Designing an antibody against an HTH cro/C1-type domain

A protein surface that mixes hydrophobic and charged side chains poses a chemical problem: a binder must displace water from the first kind while compensating the second for any water they lose. The site studied here, on an HTH cro/C1-type domain-containing protein from Bacillota, was such a surface, and the binder was an antibody Fv.

Target sequence: MANLNYPMLYIARKEKGDTQRKVAQKLGISPQRYQLKESGKAHFTLPEAKILSEMYGMSIDDLFSKNIKVGS

Starting design: VH: QVQLVQSGAEVKKPGASVKVSCKASGYTFTNYFNHWVRQAPGQGLEWMGYILPLVGYTKYNEKFKGKATMTSDTSASTAYMELSSLRSDDTAVYYCARDTGDPMSLLYWGQGTTVTVSS VL: DIVMTQSPSTLSASVGDRVTITCKASQSVDYTVAWYQQKPGKAPKLLISDTKYLESGVPSRFSGSGSGTEFTLTISSLQPDDFATYFCQQFSGPQTTFGQGTKLEIK

This is the structural model for those sequences.
Amino acid sequence: MANLNYPMLYIARKEKGDTQRKVAQKLGISPQRYQLKESGKAHFTLPEAKILSEMYGMSIDDLFSKNIKVGS
Amino acid sequence: QVQLVQSGAEVKKPGASVKVSCKASGYTFTNYFNHWVRQAPGQGLEWMGYILPLVGYTKYNEKFKGKATMTSDTSASTAYMELSSLRSDDTAVYYCARDTGDPMSLLYWGQGTTVTVSS
Amino acid sequence: DIVMTQSPSTLSASVGDRVTITCKASQSVDYTVAWYQQKPGKAPKLLISDTKYLESGVPSRFSGSGSGTEFTLTISSLQPDDFATYFCQQFSGPQTTFGQGTKLEIK
């Protein structure tokens, strides 16, 4: 598709240097399953969102925002 | 077929500016980081920064903050890098590249743009 | 910044040889290391991402390994097309950095 489903999650993961495989291991899912969730073809569970929030030091609202948060 | 085509060689005087373009095709331009990497003659590769065109997010190598400015034109699928206050040690080949999407390996590269800065 | 130090700087070898190029990080970089091949006048070509994963179209004689601070690129049986300069890259710190390069020459 033309848009990233979760641009803030994508940026946060890339800037920490995390592969999809590393994040999938943290969530207890396959890398293929993670790719589907990050692209929006599958949903994250609330427990998964909480782990990602801790990993990247961002609130769930900010991390899963479809817009970049400017300033802060 | 993914392709990155850069603007042509530039010869500049010290103190001038240069703007290098990188036109992308064969993929969704907005959804991937566009990186810039330089290589001085006979030297290694030096990462300069990137832009995510979808949202205009940029990150610069600290060495190039204030020196390089990275922008994009999503309607033209083109990334730009402008270098200001050029010095002779800015003489290099400048590459644009697109990463793999996971996480930062640089998979597709432009052909390079030679910028020569001479007094 | 994380400094990536490659060794050797220059390596002379013959077709058919097994060669190993090492990249040492100044601090731990987990598995986020890539390897590139560059021929004179050409852009670099990605060979290996994430330490050991061969990119599509890269010959199986190339392999990567390592973790933490030491990473290796191995060519199991050198071919004429393999004489080039090789770079490692890390992306584990706030800024990605390249090693200084290893020139692989015909003996």
């Amino acid at each position: 598709m033309a848009n990233l489903n979760y641009p803030m999650l994508y940026i946060a993961r890339k800037e920490k240097g995390d592969t999809q495989r590393k994040v999938a291991q943290k969530l207890g899912i396959s890398p293929q399953r993670y790719q589907l969730k990050e692209s929006g073809k599958a949903h994250f569970t609330l427990p998964e969102a909480k782990i990602l929030s801790e990993m990247y030091g961002m609130s769930i609202d900010d991390l899963f925002s479809k817009n970049i948060k400017v300033g802060s | 077929q993914v392709q990155l085509v850069q603007s042509g060689a530039e010869v500049k005087k010290p103190g001038a500016s240069v703007k290098v373009s990188c036109k992308a095709s064969g993929y969704t331009f907005t959804n991937y980081f566009n990186h810039w990497v330089r290589q001085a003659p006979g030297q290694g590769l030096e990462w300069m920064g990137y832009i995510l065109p979808l949202v205009g997010y940029t990150k610069y190598n600290e060495k190039f903050k204030g020196k390089a400015t990275m922008t994009s034109d999503t309607s033209a699928s083109t990334a730009y890098m402008e270098l200001s206050s050029l010095r002779s040690d800015d003489t290099a080949v400048y590459y644009c590249a697109r990463d793999t999407g996971d996480p930062m390996s640089l998979l597709y590269w432009g052909q390079g743009t030679t910028v020569t800065v001479s007094s | 910044d994380i400094v990536m130090t490659q060794s050797p700087s220059t390596l002379s070898a013959s077709v058919g040889d097994r060669v190993t190029i090492t990249c040492k990080a100044s601090q731990s970089v987990d598995y986020t290391v890539a390897w590139y091949q560059q021929k004179p006048g050409k852009a670099p070509k990605l060979l290996i991402s994430d330490t050991k994963y061969l990119e599509s179209g890269v010959p199986s004689r190339f392999s990567g390994s390592g973790s933490g601070t030491e990473f290796t690129l191995t060519i199991s049986s050198l071919q004429p097309d393999d004489f080039a300069t090789y770079f490692c890259q890390q992306f584990s710190g706030p800024q990605t950095t390249f090693g200084q390069g290893t020139k692989l020459e015909i003996k």

Residues were numbered sequentially along each chain, not by an antibody scheme. Binder residues are marked heavy or light. Heavy CDR1 and CDR2 covered target Leu4, Tyr10, Ile11 and Ile68, beside target Glu15. Heavy CDR3 met target Arg13 and Lys14, and the light chain reached target Arg21 and Lys22.

All structures and outcomes came from computer prediction, and none was measured at the bench. Each step was compared with the parent sequence, meaning the best design up to that point.

The first step was heavy Tyr57Glu, in CDR2. The tyrosine had rested against target Ile11, Glu15 and Ile68 and hydrogen-bonded to Glu15. The variant was a far poorer predicted binder. It could not be placed reliably on the target, so its contacts were unknown. Probably it suffered both from losing a ring that covered the isoleucines and from bringing negative charge near target Glu15.

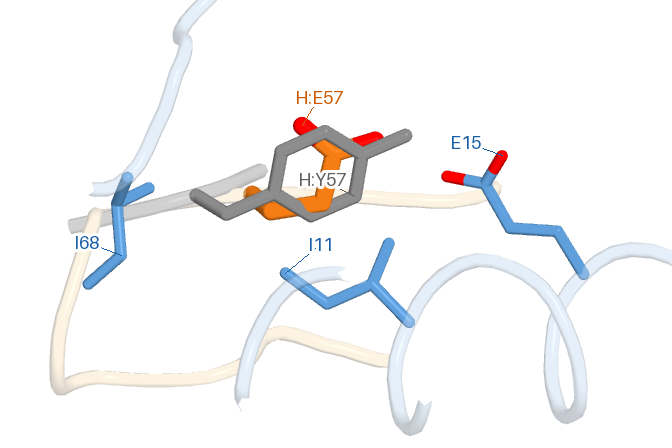
Heavy Tyr57Glu is shown with the old side chain gray, the new one orange, and target Ile11, Glu15 and Ile68 blue. Only one of the repeated predictions is pictured each time, with dashes for its possible hydrogen bonds; only those that persist from model to model count as bonds in the text.

Light Phe91Tyr added a hydroxyl to a CDR3 ring that had only grazed target Glu15 and Gly17. Predicted binding was essentially unchanged, and the parent sequence stayed. The tyrosine found no lasting partner, which suggested that the hydroxyl had little to offer. Elsewhere, heavy Lys59 met target Glu15, while heavy Phe33 lost contact with target Ile11.

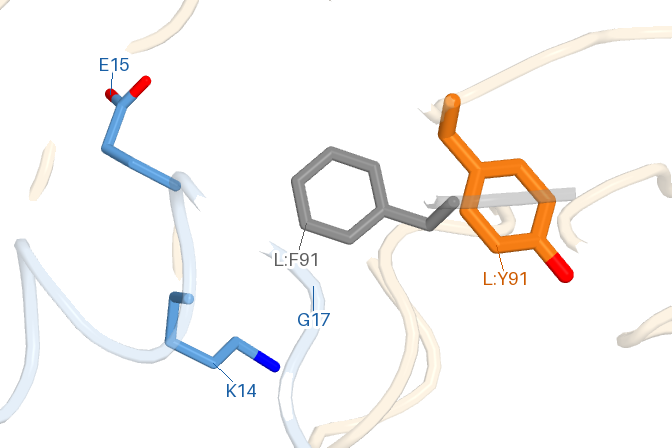
Light Phe91Tyr is shown with target Lys14, Glu15 and Gly17.

Heavy Asn31Ile replaced a CDR1 residue that had hydrogen-bonded to the backbone of target Met1 and Ala2 and leaned on Leu4. The modelled interface held about level, and the mutation was not kept. Isoleucine lay against target Ala2 and Leu4, so nonpolar contact may have made up for the missing hydrogen bonds.

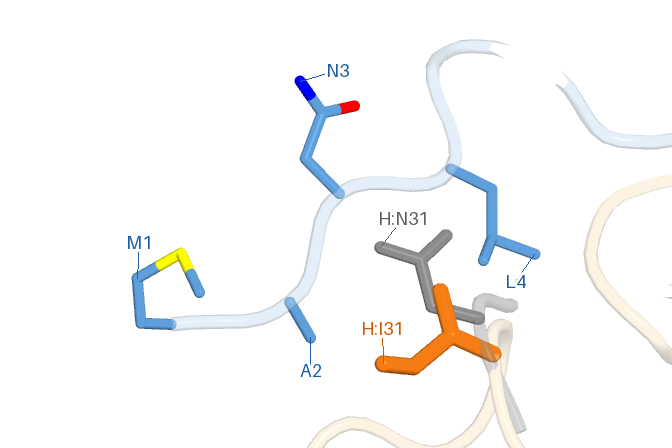
Heavy Asn31Ile appears beside target Met1, Ala2, Asn3 and Leu4.

Heavy Tyr57Asp returned to the tyrosine spanning target Ile11, Glu15 and Ile68. Predicted binding was reduced, and no dependable bound arrangement emerged. Like glutamate, aspartate presumably covered the isoleucines poorly and repelled the target's carboxylate.

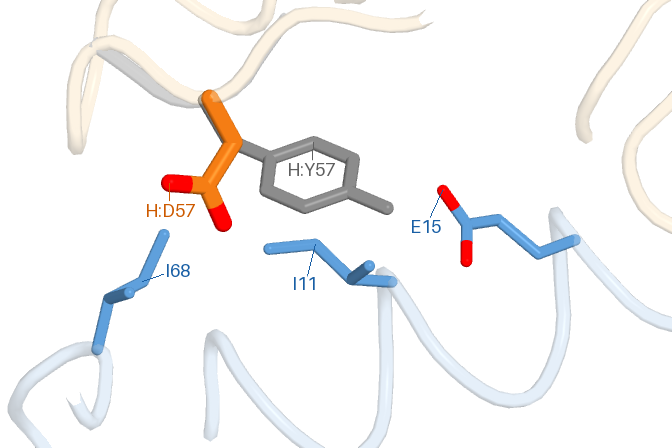
Heavy Tyr57Asp is laid onto the parent's pose, with target Ile11, Glu15 and Ile68.

The next step was heavy Phe33Glu/light Thr32Asn, one mutation in each CDR1. The phenylalanine had nestled among target Tyr10, Ile11 and Lys14, while the threonine had just brushed target Gly17. The modelled interface deteriorated. Yet heavy Glu33 hydrogen-bonded to target Tyr10 and formed a salt bridge with Lys14, heavy Lys59 paired with target Glu15, and light Asn32 skimmed target Thr19 and Arg21. The new polar bonds may not have repaid the cost of removing a ring and burying a charge, although the two mutations could not be judged separately.

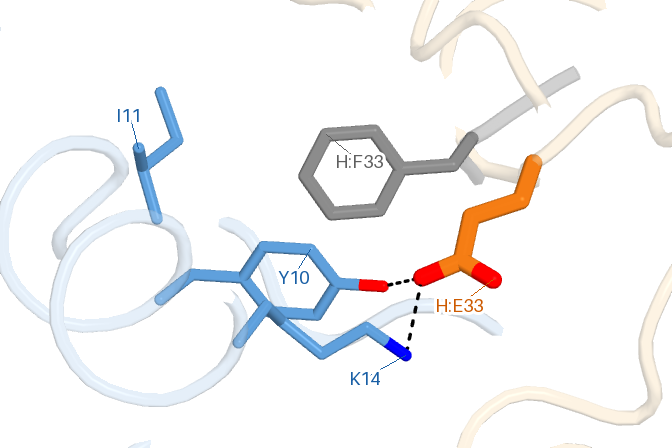
Heavy Phe33Glu is shown with target Tyr10, Ile11 and Lys14.

Heavy Tyr50Ile changed a CDR2 residue that had hydrogen-bonded to target Glu15. The result was a poorer predicted binder. Isoleucine made no persistent contact with the target, probably because it was shorter and lacked a hydroxyl to offer the carboxylate.

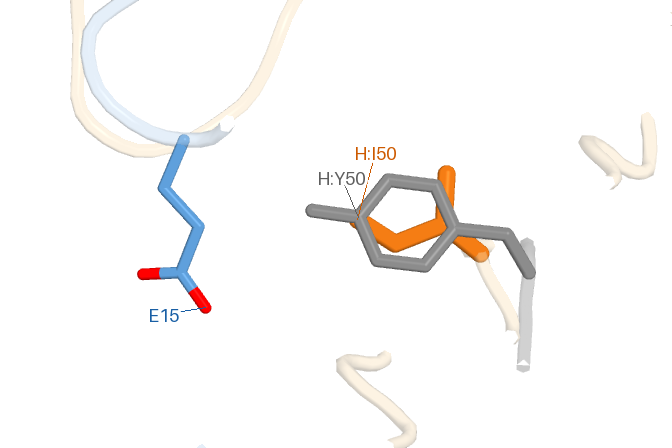
Heavy Tyr50Ile appears with target Glu15.

Heavy Phe33Arg altered, this time alone, the ring lying against target Tyr10, Ile11 and Lys14. Predicted binding was sharply reduced, and the complex could not be modelled with confidence. Repulsion from target Lys14 may have contributed. Since variants with either charge here had fared badly, however, the simpler inference was that the position needed a nonpolar side chain.

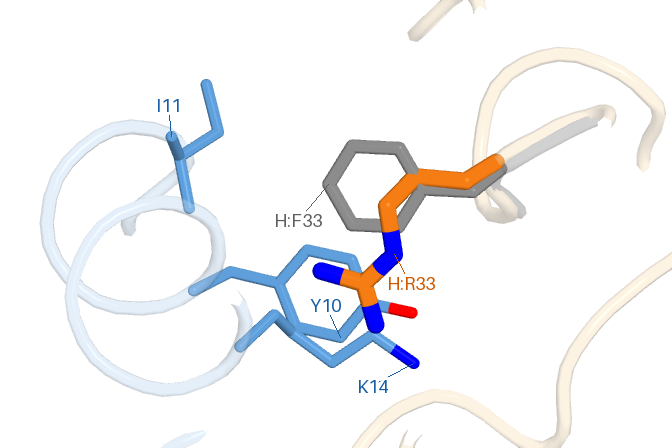
Heavy Phe33Arg is overlaid on the parent's pose, with target Tyr10, Ile11 and Lys14.

Light Gly93Asn gave a side chain to a CDR3 position that had made only glancing contact with target Glu15. The modelled interface improved, and this variant became the parent sequence. The asparagine itself still scarcely reached Glu15, but neighbouring light Pro94 now sat against that glutamate. The benefit may therefore have been indirect, with the loss of a flexible glycine settling the loop.

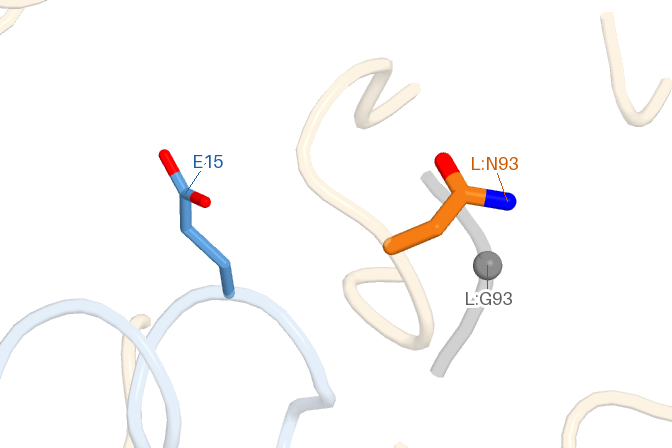
Light Gly93Asn is shown near target Glu15.

Heavy Tyr57His/light Ser92Phe came next. The tyrosine had covered target Ile11 and Ile68 and bonded to Glu15, and the CDR3 serine had lain at the fringe of target Glu15, Lys16 and Gly17. Together the mutations gave a poorer predicted binder. Histidine kept the Ile11 contact and the hydrogen bond but no longer lay against Glu15 or Ile68, while light Phe92 only grazed target Lys16. A smaller ring covering less surface would fit the other results at heavy position 57, though the light mutation may also have mattered.

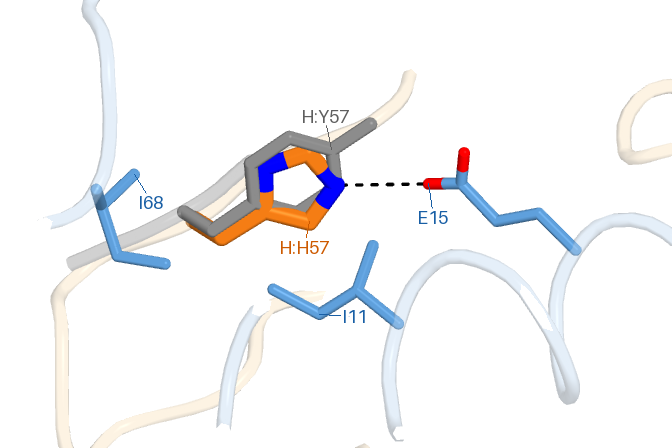
Heavy Tyr57His appears with target Ile11, Glu15 and Ile68.

Heavy Asp102Gln replaced a CDR3 aspartate that had formed a salt bridge with target Arg13, touched Thr19 and Gln20, and hydrogen-bonded to the Gln20 backbone. Predicted binding was reduced. Glutamine kept the bond to Gln20, hydrogen-bonded to Arg13 and used its backbone to bond to target Lys14. The salt bridge and close packing were gone, however, and heavy Tyr57 parted from target Ile68. A neutral amide was apparently an inadequate substitute for a charge facing arginine.

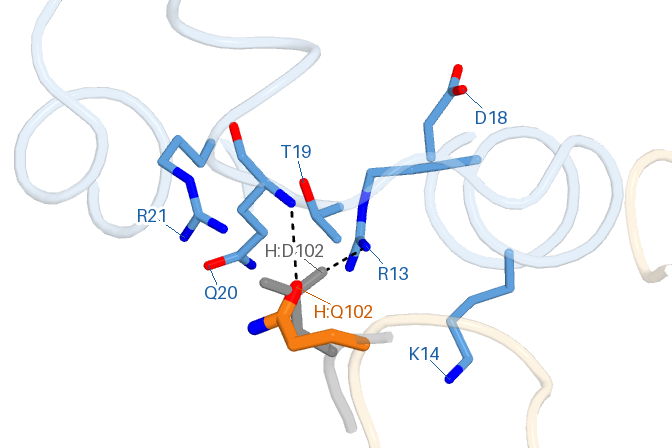
Heavy Asp102Gln is shown among target Arg13, Lys14, Asp18, Thr19, Gln20 and Arg21.

One position along, heavy Pro103Thr changed a residue that had rested on target Thr19 and hydrogen-bonded through its backbone to target Lys14. This variant was a better predicted binder and became the parent sequence. Threonine kept the backbone bond but not the Thr19 contact. Heavy Gly101 and Asp102 gained backbone hydrogen bonds to target Tyr10 and Arg13, respectively, while heavy Met104 lost touch with Lys14. Removing proline's constraint plausibly let the loop backbone fit the target helix more closely.

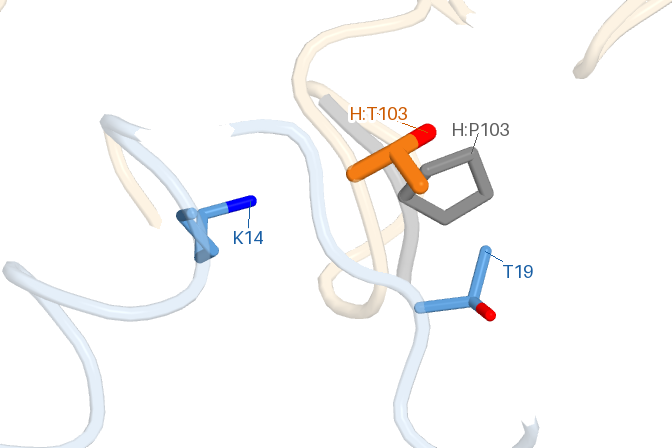
Heavy Pro103Thr appears beside target Lys14 and Thr19.

In heavy Leu52Phe/light Thr32Ser, the CDR2 leucine had contacted target Leu4, Tyr10 and Ile11, and the threonine by now lay against target Gly17. Predicted binding was improved, and both mutations entered the parent sequence. Phenylalanine retained the leucine's partners and added target Pro7, while serine hydrogen-bonded to the Gly17 backbone. Heavy Met104 regained target Lys14, although heavy Tyr50 and Tyr57 stopped pressing on target Glu15, and Tyr57 lost its hydrogen bond to it. Broader hydrophobic cover, the serine's bond or both could have supplied the gain.

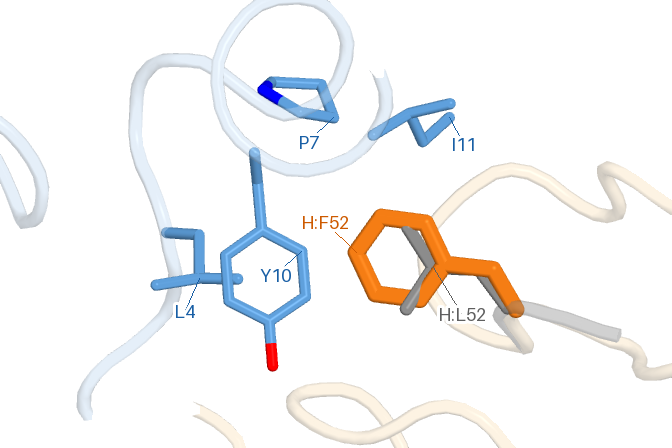
Heavy Leu52Phe is shown with target Leu4, Pro7, Tyr10 and Ile11.

Heavy Tyr32Ile/heavy Met104Asp changed a CDR1 tyrosine that had hardly reached target Tyr10 and the CDR3 methionine lying along target Lys14. The modelled interface deteriorated greatly. Isoleucine touched target Met1, aspartate formed a salt bridge with Lys14, and heavy Tyr57 recovered its contacts with target Glu15. Against this, backbone hydrogen bonds from heavy Asn31 to target Tyr10 and from heavy Gly101 to Lys14 disappeared, as did the bond from light Ser32 to target Gly17. Either mutation might have shifted the loops at a cost exceeding the value of the new charge pair.

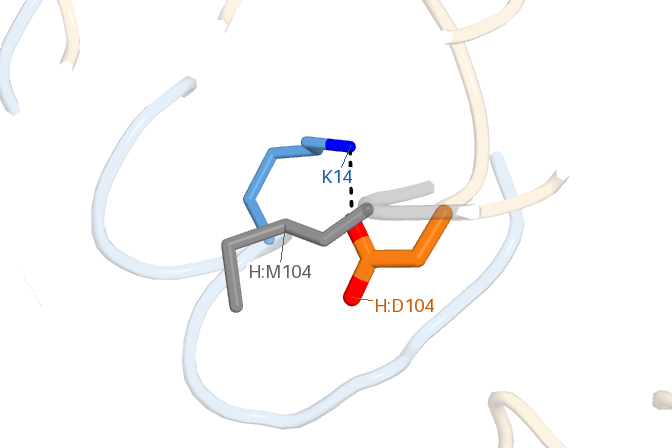
Heavy Met104Asp appears with target Lys14.

Light Tyr53Glu replaced a CDR2 ring that had leaned against target Arg21. Predicted binding remained much the same, and the parent sequence was retained. Despite its complementary charge, glutamate made no stable target contact, suggesting that this position contributed little.

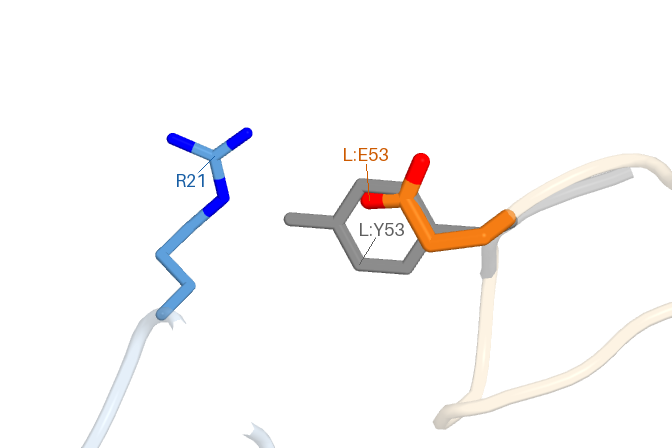
Light Tyr53Glu is shown beside target Arg21.

Light Asn93Lys revisited the asparagine at the edge of target Glu15. The variant was neither a clearly better nor a clearly poorer predicted binder, and it was not carried forward. Lysine also only brushed Glu15, while light Asp50 gained contact with target Thr19. The similar showing of two unlike side chains fitted the idea that replacing glycine was what had mattered here.

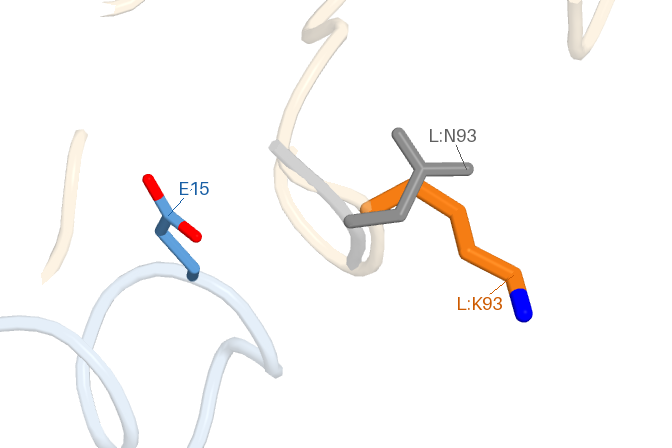
Light Asn93Lys appears near target Glu15.

The best design overall carried heavy Leu52Phe/Pro103Thr and light Thr32Ser/Gly93Asn. It was a far better predicted binder than the start, and its interface was modelled with confidence.

Final design: VH: QVQLVQSGAEVKKPGASVKVSCKASGYTFTNYFNHWVRQAPGQGLEWMGYIFPLVGYTKYNEKFKGKATMTSDTSASTAYMELSSLRSDDTAVYYCARDTGDTMSLLYWGQGTTVTVSS VL: DIVMTQSPSTLSASVGDRVTITCKASQSVDYSVAWYQQKPGKAPKLLISDTKYLESGVPSRFSGSGSGTEFTLTISSLQPDDFATYFCQQFSNPQTTFGQGTKLEIK

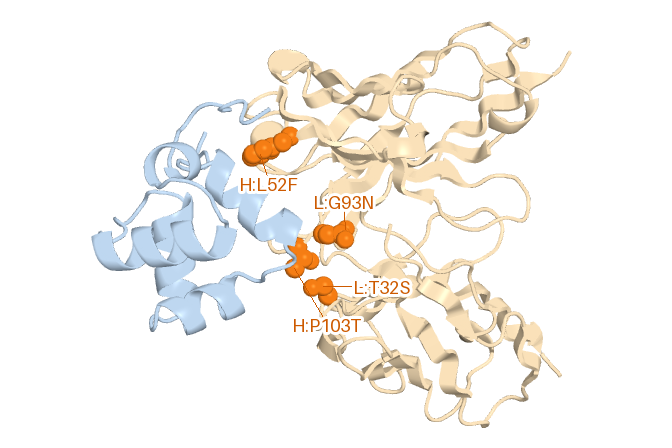
The whole final complex is shown with the target pale blue, the binder pale orange, and side chains that differ from the start as orange spheres.

For this target, the predictions favored aromatic cover over the hydrophobic patch: heavy Phe33 against target Tyr10, Ile11 and Lys14, and heavy Tyr57 across target Ile11 and Ile68. Heavy Phe52, extending to target Pro7, and light Ser32, bonding to target Gly17, were favored as a pair. Among polar contacts, the predictions preferred a long hydrogen-bond donor at heavy position 50 for target Glu15 and a carboxylate at heavy position 102 for target Arg13. They also preferred threonine to proline at heavy position 103 and asparagine or lysine to glycine at light position 93, probably for loop shape. Heavy position 31 and light positions 53 and 91 tolerated the substitutions tried.

The changes to avoid, on these predictions, were charged residues at heavy positions 33 and 57, loss of the polar partners at heavy 50 and 102, and the heavy Tyr32Ile/Met104Asp combination. Although the site was rich in charges, both variants that traded nonpolar contact with target Lys14 for a salt bridge were poorer predicted binders.